# Tuning an antibody against a bacterial acylphosphatase

The starting design is an antibody Fv that sits across a helix of a bacterial acylphosphatase, with its light chain reaching into the neighbouring loops. All structures here are computed rather than measured, as is every verdict on whether a mutation helps, harms or preserves binding.

Target: MNDNGEKRKALRLHGRVQGVGFRWWAQRQGERLQLRGFVRNCPDGTVEIAFAGPAAGVDEMSRLLQDGPRTARVDRVESLPEPDSLPDSFRIGGP

Starting design: VH: QVQLVQSGAEVKKPGASVKVSCKASGYTFTIYFMHWVRQAPGQGLEWMGYINPLSGEAKYNEKFKGKATMTSDTSASTAYMELSSLRSDDTAVYYCAREASILSIYFGYWGQGTTVTVSS VL: DIVMTQSPSTLSASVGDRVTITCKASQSFDLVLAWYQQKPGKAPKLLISDADILESGVPSRFSGSGSGTEFTLTISSLQPDDFATYFCQQYVDPPLTFGQGTKLEIK

Predicted complex (target, then binder):
Amino acid sequence: MNDNGEKRKALRLHGRVQGVGFRWWAQRQGERLQLRGFVRNCPDGTVEIAFAGPAAGVDEMSRLLQDGPRTARVDRVESLPEPDSLPDSFRIGGP
Amino acid sequence: QVQLVQSGAEVKKPGASVKVSCKASGYTFTIYFMHWVRQAPGQGLEWMGYINPLSGEAKYNEKFKGKATMTSDTSASTAYMELSSLRSDDTAVYYCAREASILSIYFGYWGQGTTVTVSS
Amino acid sequence: DIVMTQSPSTLSASVGDRVTITCKASQSFDLVLAWYQQKPGKAPKLLISDADILESGVPSRFSGSGSGTEFTLTISSLQPDDFATYFCQQYVDPPLTFGQGTKLEIK
């Protein structure tokens, strides 16, 4: 997939977002929406996620992340600087 | 009505391969991931992995990497799982299963199961 | 891998009894657990999702509860149709794992 034809986002999610299946749910949504990127738990209790792909998929993922899975509570979404590179697939873990 | 109809029972010798099919109907095949779950005789359930029919990409439980290959044919609304280098401990019922919704990772719909028996 | 350990392995009970099946997880998580019923020769049937959400068409005598490392399935008044094997399943992290099952038999 060519980065020049892709939309990108990187976000930090605050709330009850760890231990509730968030990362695997996000990976599956990324795969369904044909996104590449990563999602990880951070030591401060937040989740960091970055993704790239078709604009419609990026927009839908951004919308889904406002709530997360039913098991989570997303209190705040913080924009982050995009990483220089992203994986070719949607992975659980860091860059 | 969502239906998953699997191919019939197979009896194989050790070292052979088998390809199990799962024909889906009642929904748009490419929207939902298709999972495979095995159940050895008298045993519990083991998740084997899934395929995304839209992209053709599969993800495997590490235990089954090199043993199972998951594919799909979108024109036939059919998922496949091939088992290679069969051994007697591959004897099991193999189920295809669809997620209850695109937002979930639990299985609302199951095929009837395909019994694969590996014996010399 | 998250190991799901069910207890008891076999449970004998009579019609009308209240029964409880327990699933313990090797790691703590909340809500991301499903329960299935399986009758001999049949595929599993989803009963409960997200620990306590009853699936459509499932009788109200079934309920789920729990959090952290311990989850339970309760049948408040057993019916003849309920004698089956029950499995829990976690979906917090890959690989998906099931409990080893609890066989509920008629006494």

H: and L: mark the binder's heavy and light chains, and target residues have no prefix. Numbering runs sequentially along each chain.

Target W24 lies against H:W47, H:I105, L:P94 and L:L96. Around this hydrophobic centre, salt bridges join H:E99 to R28, H:K59 to E31, L:D50 to R70 and L:D93 to R23. This design is the first running best, and each mutant is built on the running best of the moment.

## The helix carrying W24 and R28

H:E99 pairs with R28, and L:P94 rests on W24. Would you expect H:E99->Q with L:P94->F to destabilise the complex?

Yes, it is predicted to be greatly destabilised, and no reliable binding arrangement emerges. Neutralising the salt bridge or crowding W24 could each be responsible.

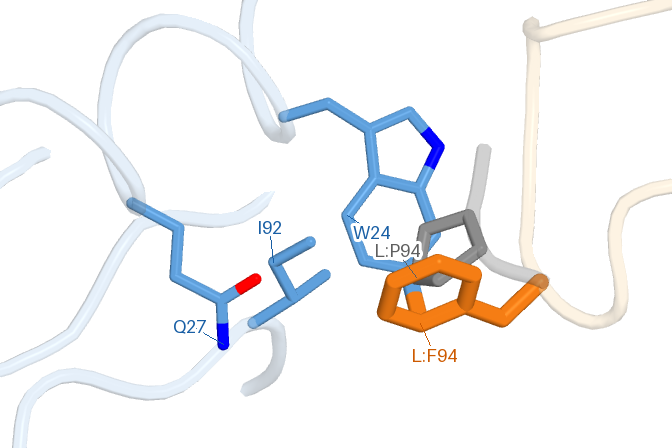
L:P94->F beside W24, Q27 and I92, with the old side chain gray, the new one orange and target residues blue. The close-ups each come from a single predicted structure, whose polar contacts are dashed; only those that persist from model to model count as bonds in the text.

H:I105 lies against W24 and R28. Does the binder bind better with H:I105->F?

No, predicted binding is worse, and the binder's placement becomes uncertain. An aromatic ring may be too large for this space.

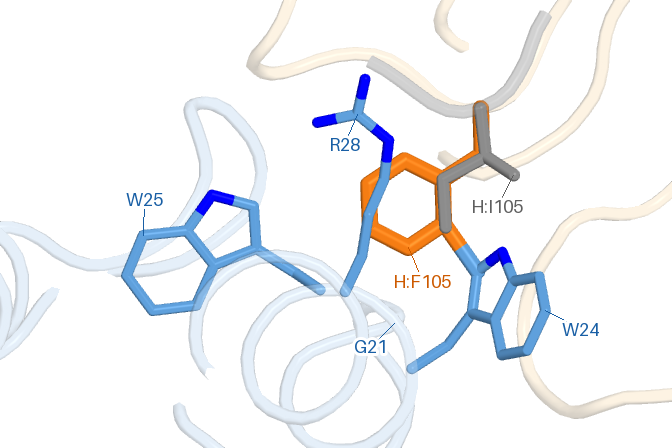
H:I105->F with target G21, W24, W25 and R28.

L:Y91 grazes G21 and W24, while L:P94 sits against W24. Can you tell whether L:Y91->F with L:P94->H affects binding?

It seems to: predicted binding weakens sharply, leaving no dependable structure. A larger ring at L:94 again suggests crowding, although losing the tyrosine hydroxyl may also matter.

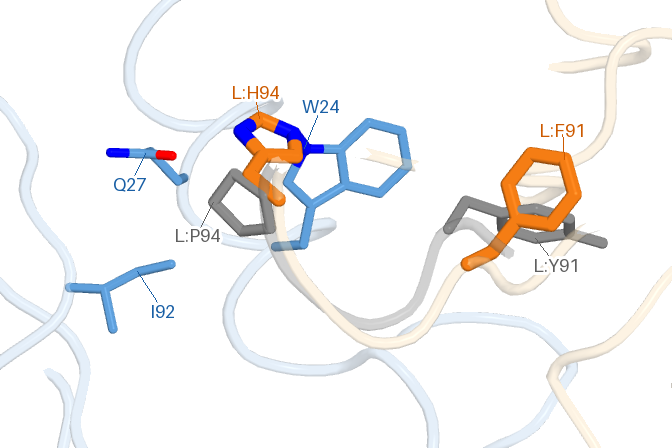
L:P94->H and L:Y91->F with target W24, Q27 and I92.

## The rim and the G19–G21 loop

H:K59 forms a salt bridge with E31, and L:L31 leans on T71. How would binding shift with H:K59->H and L:L31->H?

It would probably not shift, so neither mutation is kept. H:H59 hydrogen-bonds to E31 and lies against it, while L:H31 still meets T71. Each histidine appears to be an adequate stand-in.

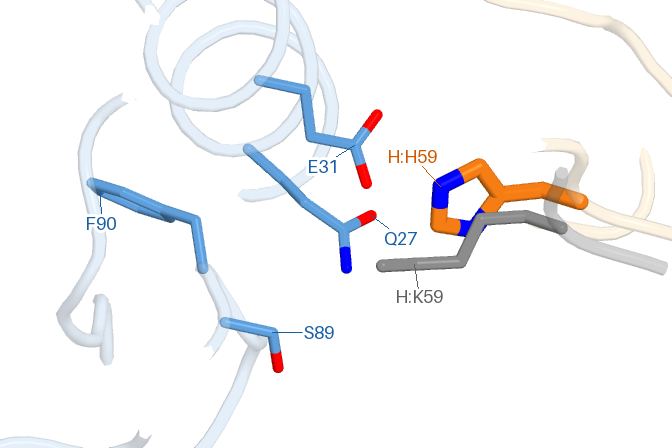
H:K59->H with target Q27, E31, S89 and F90.

L:F29 only brushes G19, as L:Y91 does G21 and W24. True or false: a mutant with L:F29->Q and L:Y91->F would outperform the running best?

False, it is predicted to underperform. L:Q29 makes no lasting contact, and L:F91 only skims G21. H:Y50 gains contact with W24, but the backbone hydrogen bonds from H:S104 to R28 and L:D30 to G19 disappear. The replaced residues may help hold the binding loops in shape.

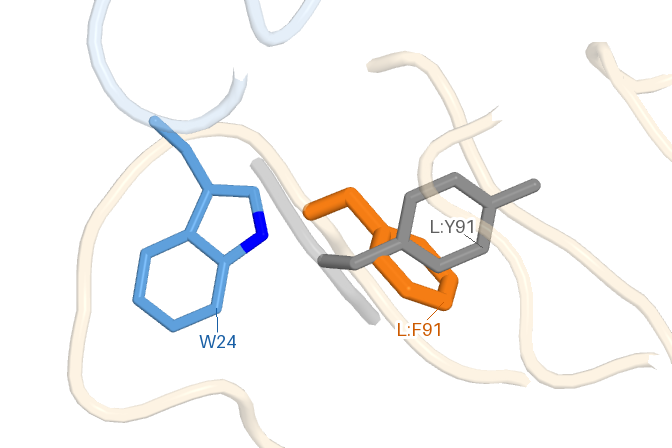
L:Y91->F with target W24.

H:F33 lies against R28 and R32, H:S104 has a backbone hydrogen bond with R28, and L:D93 pairs with R23. What is the expected outcome of H:F33->Y, H:S104->T and L:D93->R?

Probably diminished binding, with no trustworthy arrangement to inspect. An arginine facing R23 could repel it, but the three effects cannot be separated.

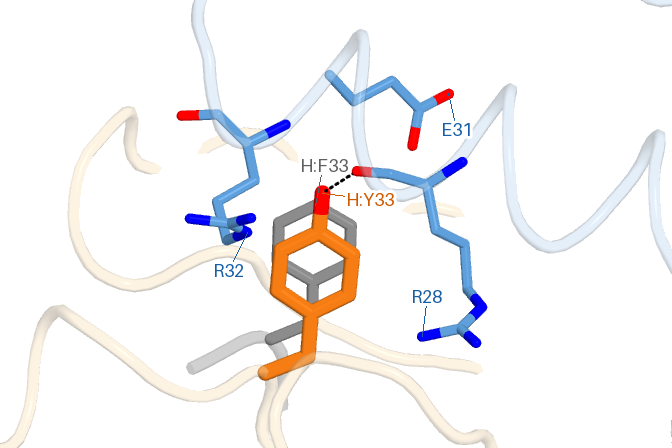
H:F33->Y with target R28, E31 and R32.

L:D30 hydrogen-bonds to G19, backbone to backbone, and L:D93 has its salt bridge with R23. Would you expect L:D30->L with L:D93->G to destabilise the complex?

No, it is predicted to be stabilised, and this mutant becomes the running best. L:L30 keeps the backbone bond and adds packing against R16 and V20, while L:G93 merely grazes W24. The new nonpolar contact plausibly outweighs the lost salt bridge.

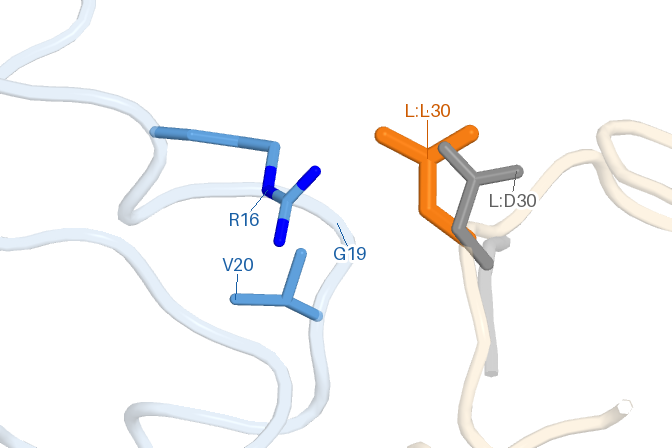
L:D30->L with target R16, G19 and V20.

## Where the CDR3 loops meet the target

L:V92 now lightly touches G21 and W24, L:G93 brushes W24, and L:P94 rests against it. Does the binder bind better with L:V92->N, L:G93->E and L:P94->G?

Yes, predicted binding is better, and all three carry forward. L:N92 hydrogen-bonds to the backbone of G21, and L:E93 lightly contacts R23 and W24. L:G94 hardly meets W24, but H:Y50 and H:K59 now settle against it. The added bond and the extra room around W24 may both help.

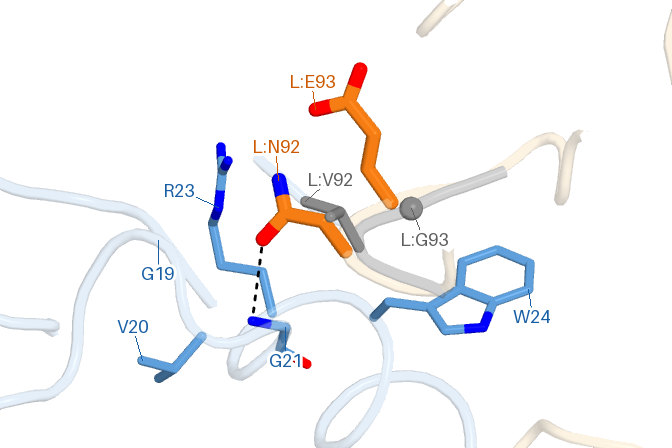
L:V92->N and L:G93->E with target G19, V20, G21, R23 and W24.

H:I105 still contacts W24 and R28, while L:D50 pairs with R70 and lies against T71. Can you tell whether H:I105->Q with L:D50->W affects binding?

It seems to: computed binding falls steeply, and the binder cannot be placed reliably. A polar amide beside W24 could be costly, as could trading a salt bridge for a bulky ring.

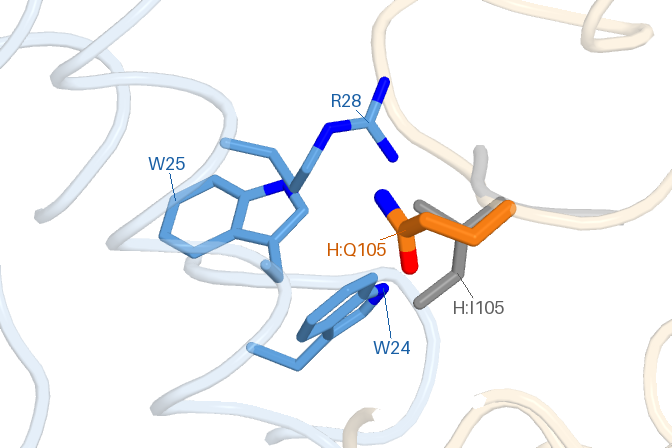
H:I105->Q with target W24, W25 and R28.

Consider the same isoleucine, against W24 and R28. How would binding shift with H:I105->V alone?

It is predicted to strengthen, so valine joins the running best. H:V105 keeps its packing with W24 but not with R28. The contacts alone do not explain the gain, but the three substitutions together suggest a tight site suited to a small nonpolar side chain.

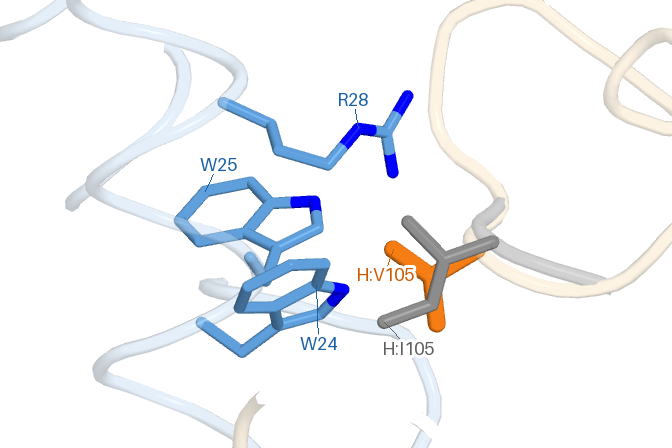
H:I105->V with target W24, W25 and R28.

## The R16 and V20 patch

L:L30 covers R16 and V20 and bonds to G19, while L:L96 lies against W24. True or false: a mutant with L:L30->K and L:L96->I would outperform the running best?

False, it is predicted to fall far short. L:K30 retains only the backbone bond, and L:I96 scarcely reaches W24. The heavy chain also loses packing of H:W47 on W24 and H:Y50 on R28, plus a backbone hydrogen bond from H:L103 to W25. Poorer fit at both sites may loosen the wider interface.

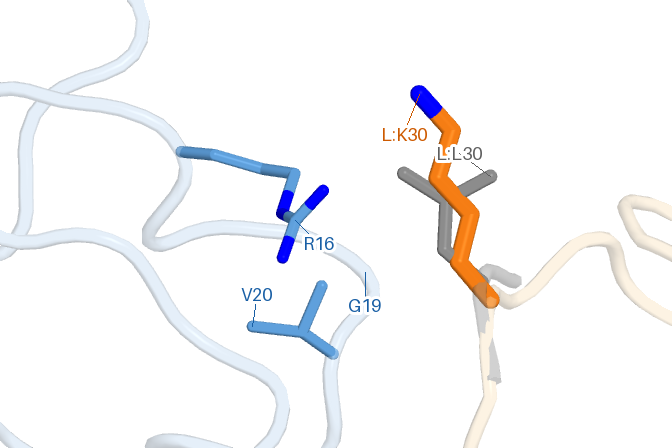
L:L30->K with target R16, G19 and V20.

H:A100 has no lasting target contact, whereas L:L30 meets R16, G19 and V20. What is the expected outcome of H:A100->D with L:L30->D?

Probably diminished binding. H:D100 finds no steady partner, and L:D30 keeps the G19 bond but loses the packing. This supports the case for leucine, though the new heavy-chain charge could contribute.

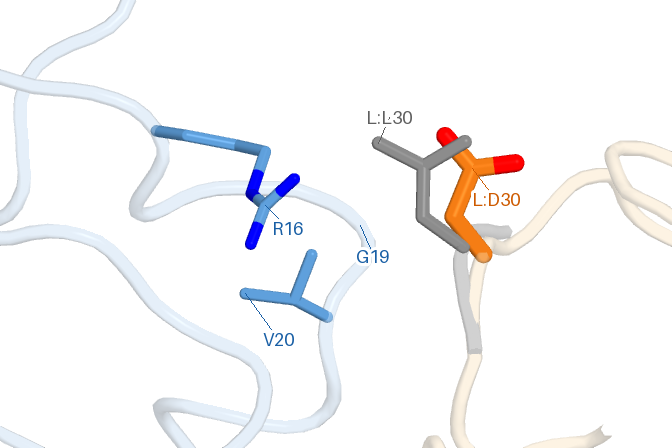
L:L30->D with target R16, G19 and V20.

## Around R70 and W24

H:Y32 makes no sustained contact, and H:S104 now only grazes R28. Would you expect H:Y32->H with H:S104->K to destabilise the complex?

No, it is predicted to be stabilised, and both mutations enter the running best. The contacts do not explain why. H:H32 still lacks a steady partner, H:K104 sits near the like-charged R70, and a hydrogen bond from L:S49 to R70 is lost.

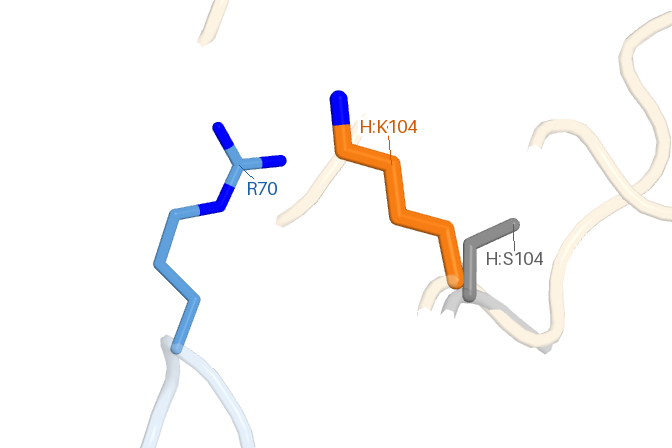
H:S104->K with target R70.

L:Y91 still makes only glancing contact with G21 and W24. Does the binder bind better with L:Y91->W?

No, predicted binding is far worse, even though L:W91 presses against G21 and H:V105 gains contact with R28. More contact need not mean a better fit. Since both phenylalanine mutants also lose ground, tyrosine's size and hydroxyl may both matter here.

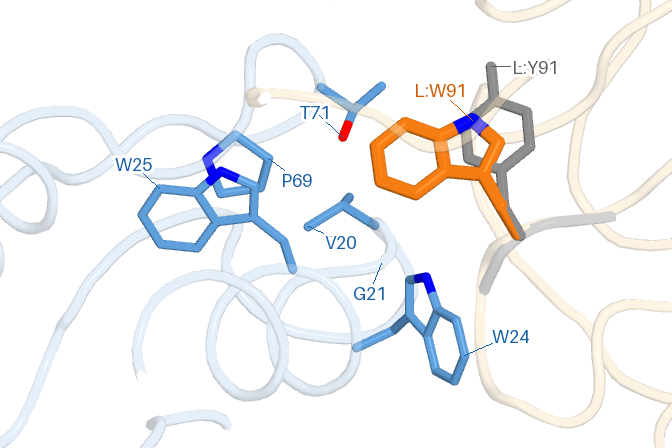
L:Y91->W with target V20, G21, W24, W25, P69 and T71.

H:I31 just reaches R32, and L:L96 rests on W24. Can you tell whether H:I31->Y with L:L96->R affects binding?

It seems to: predicted binding weakens greatly. H:Y31 brushes R28, and L:R96 still meets W24. Packing appears between H:E99 and R28 and between L:I53 and R70, but is lost between H:F33 and R32 and between H:Y50 and R28. H:K104 is no longer close to R70. Burying a charge in the hydrophobic centre is a plausible cause, though neither mutation is tested alone.

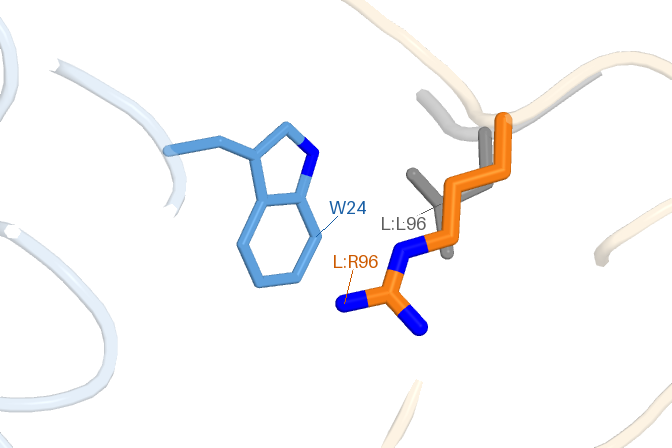
L:L96->R with target W24.

## The whole interface

The overall best design carries H:Y32->H, H:S104->K, H:I105->V, L:D30->L, L:V92->N, L:D93->E and L:P94->G. It is predicted to bind far better than the starting design, and its interface is modelled with confidence.

Final design: VH: QVQLVQSGAEVKKPGASVKVSCKASGYTFTIHFMHWVRQAPGQGLEWMGYINPLSGEAKYNEKFKGKATMTSDTSASTAYMELSSLRSDDTAVYYCAREASILKVYFGYWGQGTTVTVSS VL: DIVMTQSPSTLSASVGDRVTITCKASQSFLLVLAWYQQKPGKAPKLLISDADILESGVPSRFSGSGSGTEFTLTISSLQPDDFATYFCQQYNEGPLTFGQGTKLEIK

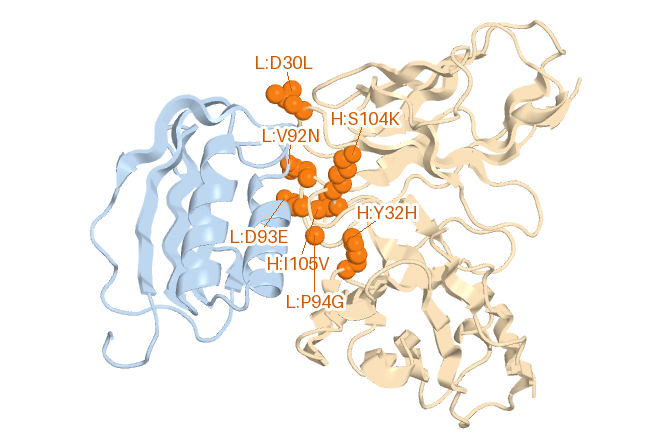
The final complex, with the target pale blue, the binder pale orange and side chains that differ from the start as orange spheres.

The predictions favor a snug, uncharged surround for W24: aromatics at H:47 and H:50, leucine at L:96 and a small valine at H:105. Nearby, they favor leucine at L:30 against R16 and V20, and tyrosine retained at L:91. Asparagine at L:92, bonding to G21, and glycine at L:94 also suit the site, though they are only tested as part of a group.

Farther out, the favored design meets R28, R70 and R23 with the acidic H:E99, L:D50 and L:E93, the last now forming a salt bridge. H:F33 covers R28, E31 and R32, while H:I102 and H:L103 make backbone hydrogen bonds with Q29 and W25.

The predictions argue most directly against larger rings at H:105 and L:91. Combined mutations also caution against bulk at L:94, charge at L:30 or L:96, a positive residue facing R23, and removing the acids that hold R28 and R70.